# Fitting a minibinder to an archaeal ferredoxin-type protein

The target is a 4Fe-4S ferredoxin-type domain-containing protein from Archaea.

Target sequence: MSAGKKKFGLVFHPDKCSGCLDCEKACVKAHPSSVAAGKPRIKVSKNDGGKIKALMCVHCDSCPPSEVCPSALFEFHDEGKYWTLDEHRCFACMACIPRCPFDGVFFEGSFGVETAYSCDLCAGDPACVKACKPGALTLETHREE

Starting minibinder: GYEEELRELMKKLLTDKQIKEVIRLMRAANSPDEAHYAVRYMFQELYRNAMRLGDEEAIARIFRVSPDVFDEVDRLRQ

The two are predicted to dock like this:
């Protein structure tokens, strides 16, 4: 895995993560109108070896899920450099789910609320970053100096 | 324009029971969110049934029509 020189979007630093899950709680709180109510758009877990990982949209320049959505529900917002997915128009075809190389598009399969859902960066002001006291989540701009 | 195509898709792909459920959901809707849910349910059933039949043309028509239907529901919510 090699990171590009341009680092922007939502970045997770597992070596700083305490595992408190405050990011997940803040994300749920920030999305009260979600079809996938109560589901975080960042999912932090520990594997059997104690390694912490996060699944989330990293807001790529080119979004493979957006290329396969037959309803064109993925929108890129050039101000703030983030993607949104309109879950309110999703009818659960699931074509987008396997296309994200970061597994950042989630599926809610519960009856009556089936939808894909993904991070929307809280329109450029991510609640998860603000809630992460150890600094394990950061919002990087394409500014480096 | 999209109304005729949507009616054709419903007749082709939904059972009478499924059509009745769409109508029930639309009639029971008391908010824009509930109306949106009814439309989403309808398209989910259309899609599932078109997939079972392997009807690629119907699948394409479903995805072509759905934005127009959602736009109309959104217009009525204003």
């Amino acid at each position: 895995m090699s990171a590009g020189k341009k680092k922007f979007g939502l970045v997770f630093h597992p070596d700083k993560c305490s595992g408190c899950l405050d990011c997940e709680k803040a994300c749920v709180k920030a999305h009260p109108s979600s079809v996938a109510a109560g589901k975080p758009r960042i999912k932090v877990s520990k594997n059997d070896g104690g390694k912490i990982k996060a699944l989330m949209c990293v807001h790529c320049d080119s979004c493979p899920p957006s290329e396969v959505c037959p309803s064109a529900l993925f929108e890129f917002h050039d101000e703030g450099k983030y993607w949104t997915l309109d879950e309110h128009r999703c009818f659960a075809c699931m074509a987008c789910i396997p296309r994200c190389p970061f597994d950042g598009v989630f599926f809610e399969g519960s009856f009556g609320v089936e939808t894909a859902y993904s991070c929307d960066l809280c329109a450029g002001d991510p609640a998860c970053v603000k809630a992460c006291k150890p600094g394990a989540l950061t919002l990087e701009t394409h500014r480096e100096e | 324009g999209y109304e005729e195509e949507l009616r054709e898709l419903m007749k082709k792909l939904l059972t009478d029971k499924q059509i009745k459920e769409v109508i029930r959901l639309m009639r029971a809707a008391n908010s824009p969110d509930e109306a949106h849910y009814a439309v989403r349910y309808m398209f989910q059933e259309l899609y599932r049934n078109a997939m079972r039949l392997g009807d690629e043309e119907a699948i394409a028509r479903i995805f072509r029509v759905s934005p127009d239907v959602f736009d109309e529901v959104d217009r009525l919510r204003q």

Nothing here comes from measurement: every structure and every effect on binding is a prediction.

## The helix faces over target F91 and R89

F63→Y, on the binder's fourth helix, leaves predicted binding about as good as before. The phenylalanine rests against target P70, F91 and C93, while tyrosine keeps P70 and F91 but lets go of C93. The added hydroxyl seems to be tolerated without offering anything, so the starting sequence remains the working design.

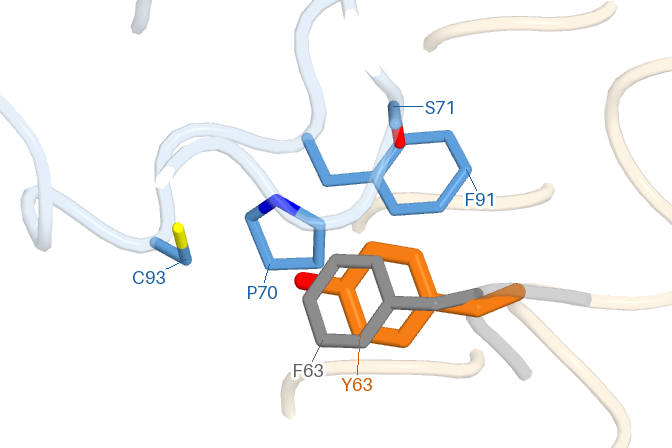
Binder F63→Y beside target P70, S71, F91 and C93, with the old side chain in gray, the new one in orange and target residues in blue. These views use one predicted model apiece and draw its polar contacts as dashes; the description keeps to bonds found in a majority of the models.

Should F70→L be adopted, further along the same helix, the target is expected to be held more weakly. Binder F70 lies against target R89, and with leucine there is no reliable bound structure to compare. An aromatic ring offers arginine a flat face that leucine cannot, which may be the difference. F70 stays.

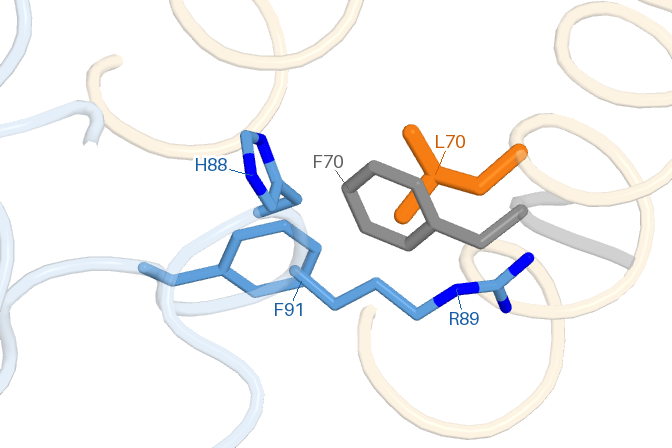
Binder F70→L with target H88, R89 and F91.

For the F43→G variant, on the binder's third helix, the modelled interface binds better. Phenylalanine presses against target F91, whereas glycine only grazes it, and binder Q44 gains a contact with target A92. Glycine usually costs a helix some stability, but here removing bulk may let the target loop settle closer. G43 enters the working design.

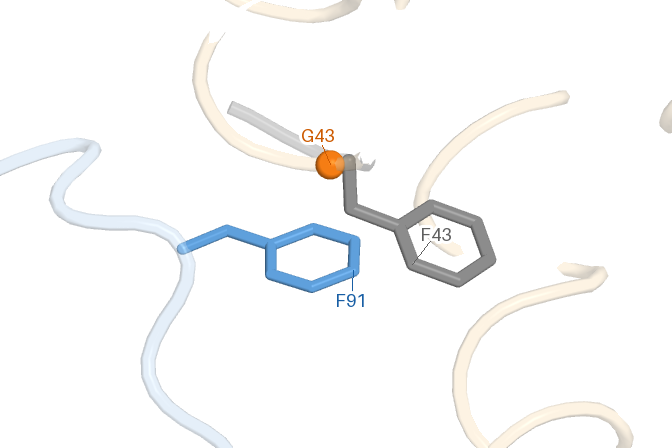
Binder F43→G with target F91.

The predicted effect of D74→R, on the fourth helix, is strongly unfavorable. The aspartate forms a salt bridge with target R89, and the variant cannot be placed on the target with confidence. Reversing the charge probably turns attraction into repulsion, and D74 is kept.

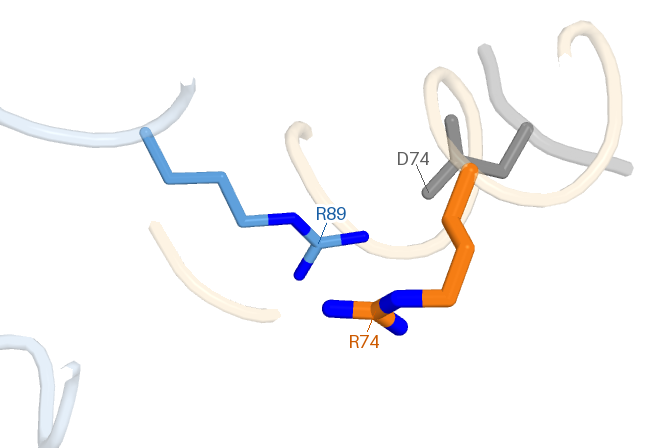
Binder D74→R with target R89, the variant overlaid on the earlier design's pose.

## The third helix and the target's loop backbone

In silico, the R40→K variant's affinity declines relative to the working design. Binder R40 touches target V35, H88, R89 and C90 and hydrogen-bonds to the H88 backbone. Lysine instead bonds to the backbone of target E87, C90 and E114 and leans on H88 and V113, while binder Y37 loses touch with target G112. New hydrogen bonds are no guarantee of a gain, and the contacts alone do not explain this decline. R40 remains.

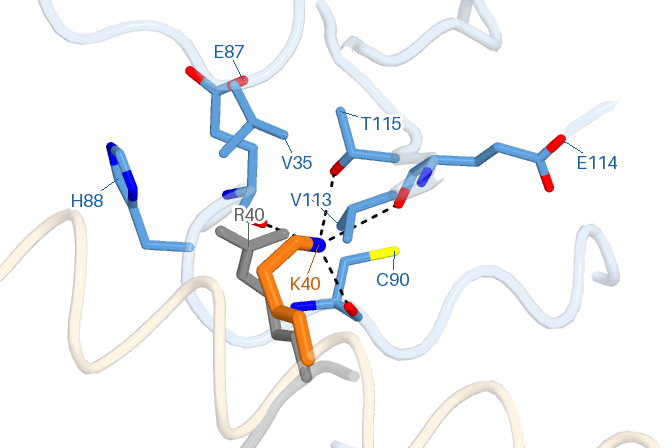
Binder R40→K among target V35, E87, H88, C90, V113, E114 and T115.

With R40→G, predicted binding suffers badly. Glycine has no side chain to replace the arginine's packing or its bond to the target H88 backbone, and no dependable pose emerges. Unlike position 43, this site appears to need a side chain that reaches the loop, and the change is dropped.

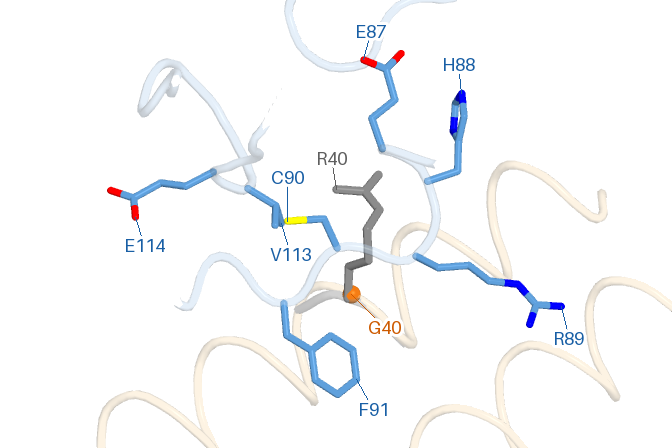
Binder R40→G overlaid on the earlier design's pose, with target E87 through F91, V113 and E114.

G43→L leaves the design a much weaker binder, as computed. Leucine fills out the contact with target F91 that glycine hardly makes, binder Y47 also meets F91, and binder R40 gains a bond to the target C90 backbone. But R40 leaves target V35, and binder Q44 loses both its C90 backbone bond and its contact with target A92. As with phenylalanine, bulk here seems to hold Q44 away from the loop. G43 stays.

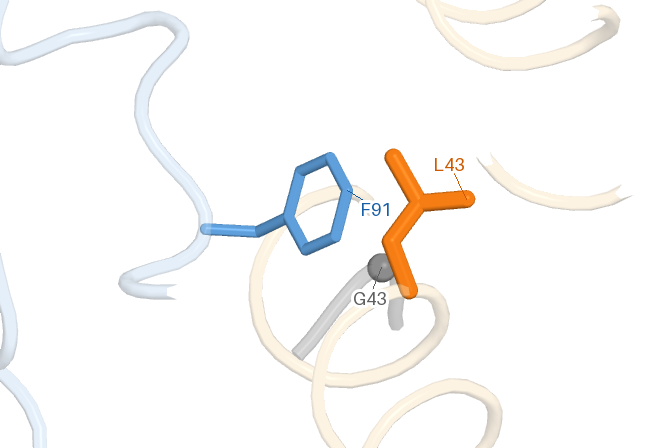
Binder G43→L with target F91.

Should R40→Q be adopted, the target is predicted to be held more tightly. Glutamine trades the arginine's bond to the target H88 backbone for bonds to the backbone of E87 and C90, and it sits against H88 and V113. Binder Y37 loses its contact with target G112. This closely resembles the lysine arrangement, so charge is a plausible difference: a neutral amide can bond to the loop without bringing a positive charge near target R89. Q40 joins G43 in the working design.

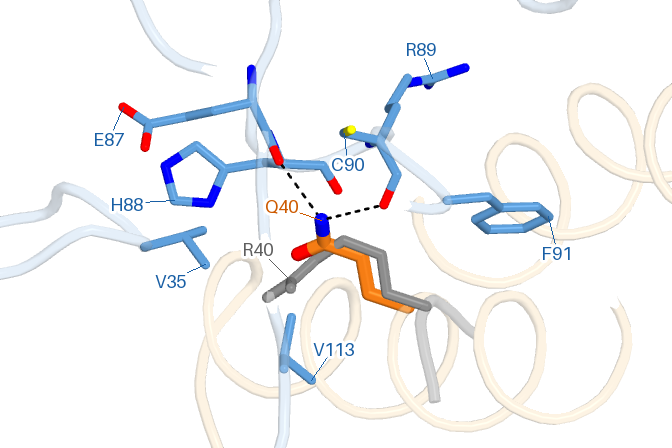
Binder R40→Q among target V35, E87 through F91, and V113.

## Around target P70, F91 and E114

For the F63→I variant, back on the fourth helix, the modelled interface binds far worse. In the working design, binder F63 spans target P70 and F91, but isoleucine reaches only P70. Binder V39 and F70 also come away from F91, suggesting that the shorter, branched side chain loosens the surrounding hydrophobic cluster. F63 is retained.

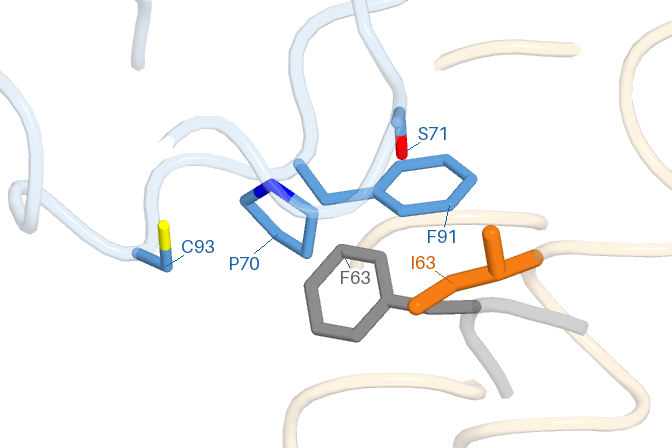
Binder F63→I with target P70, S71, F91 and C93.

The computed effect of F63→L is strongly unfavorable for binding. Leucine still touches target P70 and F91, and F91 gains binder Y47 as a neighbor while losing binder V39. Those shifts hardly account for so large a drop. Since tyrosine is tolerated and both aliphatic replacements are not, the position probably needs an aromatic ring, and it keeps its phenylalanine.

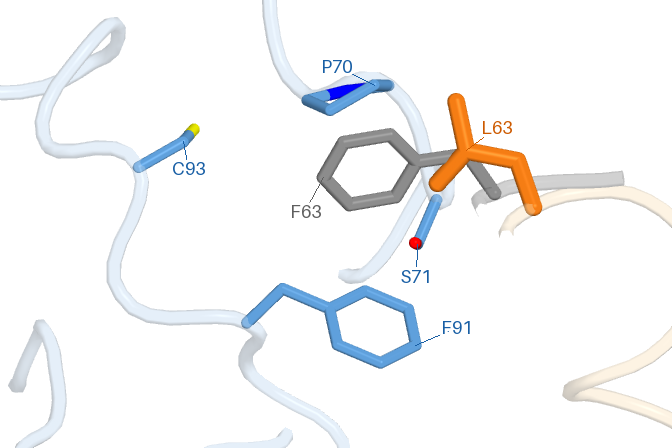
Binder F63→L with target P70, S71, F91 and C93.

In silico, the R48→Q variant's affinity falls far below that of the working design. Binder R48, on the third helix, makes a salt bridge with target E114, and the variant has no trustworthy bound pose. Glutamine can form hydrogen bonds but cannot pair charges, which is the likely loss. R48 stays.

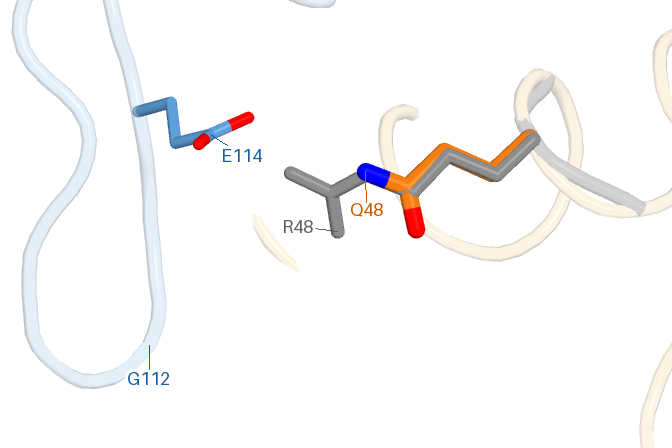
Binder R48→Q overlaid on the earlier design's pose, with target G112 and E114.

As for I62→S, on the fourth helix, predicted binding suffers severely. The isoleucine nestles against target F91, while the serine variant's placement is uncertain. A small polar side chain is presumably a poor cover for that greasy ring, so I62 remains.

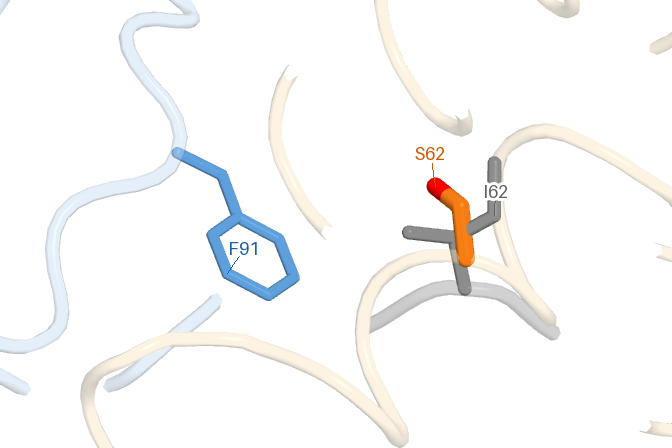
Binder I62→S overlaid on the earlier design's pose, with target F91.

R48→N leaves the binder far weaker in the prediction. The arginine that pairs with target E114 is gone, and the complex cannot be modelled reliably. Asparagine is neutral like glutamine and shorter still, so both results point to a need for positive charge, reach or both. The working design is unchanged.

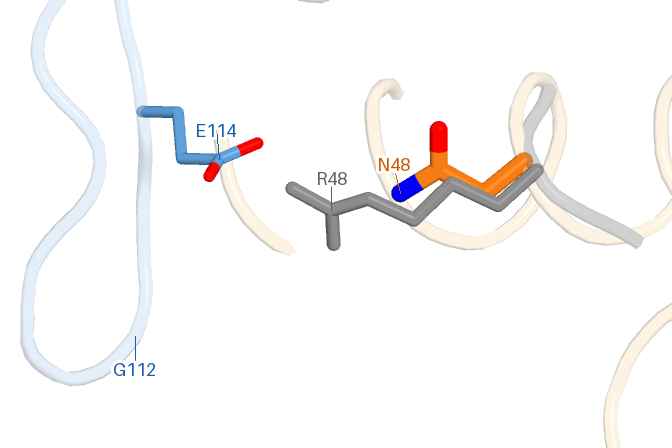
Binder R48→N overlaid on the earlier design's pose, with target G112 and E114.

## Beside target R89 and V113

Should H36→E be adopted, on the third helix, the target is expected to be held far more tightly. The histidine touches target H88 and R89 and bonds to the H88 backbone. Glutamate gives up that bond, keeps both neighbors and forms a salt bridge with R89.

There are apparent costs: binder E36 sits near the negative target D86, binder R77 comes near the positive target R89, binder D71 loses its bridge to R89, and binder V39 leaves target F91. The new charge pair seems to outweigh them, and E36 is carried forward with Q40 and G43.

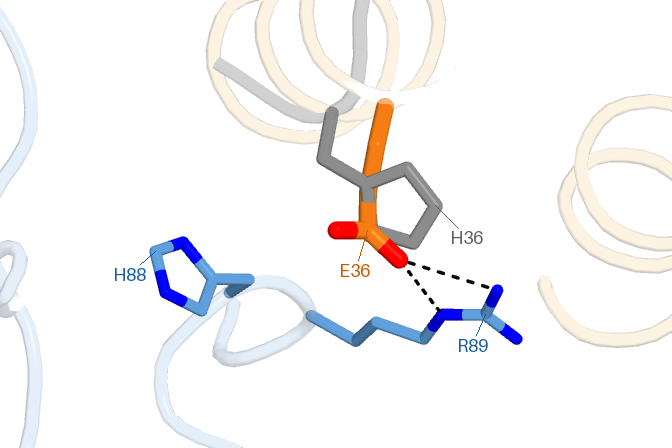
Binder H36→E with target H88 and R89.

For the F70→D variant, the interface is predicted to bind far worse. Binder F70 lies against both target R89 and F91, whereas aspartate finds no lasting partner. Binder D74 loses its salt bridge with R89, and binder E36 no longer packs against R89, though it also escapes target D86. An acid near R89 is therefore not automatically useful, and the ring may be what positions that arginine for its partners. F70 stays.

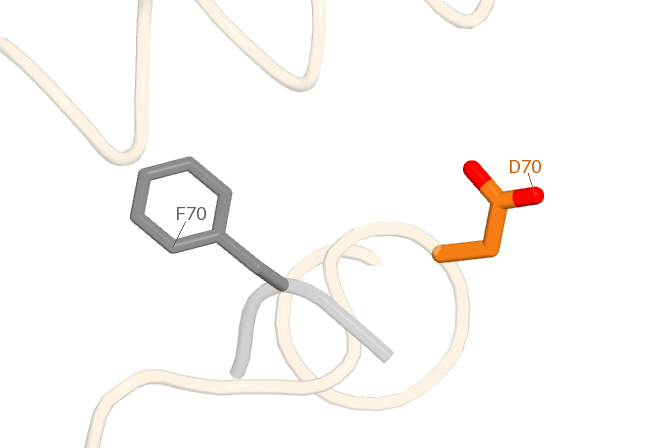
Binder F70→D, with the old binder overlaid on the new pose and no target residue near enough to be drawn.

The predicted effect of Y41→H, on the third helix, is roughly neutral. Tyrosine rests on target V113, while histidine only brushes target G112 and V113. Close packing here seems to contribute little, and the working design keeps Y41.

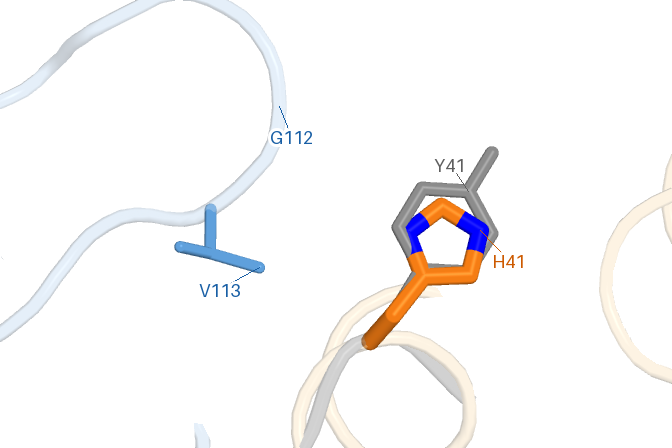
Binder Y41→H with target G112 and V113.

## The interface as a whole

The best design overall is H36→E/R40→Q/F43→G. It is predicted to bind far better than the start, and its interface is modelled with confidence.

Final sequence: GYEEELRELMKKLLTDKQIKEVIRLMRAANSPDEAEYAVQYMGQELYRNAMRLGDEEAIARIFRVSPDVFDEVDRLRQ

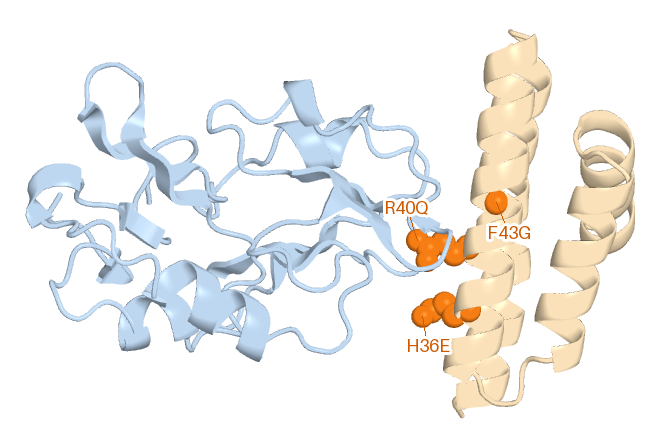
The final complex, with the target in pale blue, the binder in pale orange and the side chains that differ from the start as orange spheres.

The predictions favor a binder organized around target R89 and F91. For R89, they favor acids at binder positions 36 and 74, with an aromatic ring at 70. For F91, they favor a hydrophobic side chain at 62, an aromatic one at 63 and the space left by glycine at 43. Neutral glutamine at binder 40 suits the target's loop backbone, which binder Q44 also bonds to, although that position is untested. Arginine at binder 48 supplies a partner for target E114, while 41 accepts either tyrosine or histidine.

On the binder, the predictions argue against bulk at 43, a positive charge or a missing side chain at 40, and a positive charge at 74. They also disfavor neutral amides at 48, a small polar residue at 62, and giving up the aromatic rings at 63 and 70, even for other hydrophobic side chains.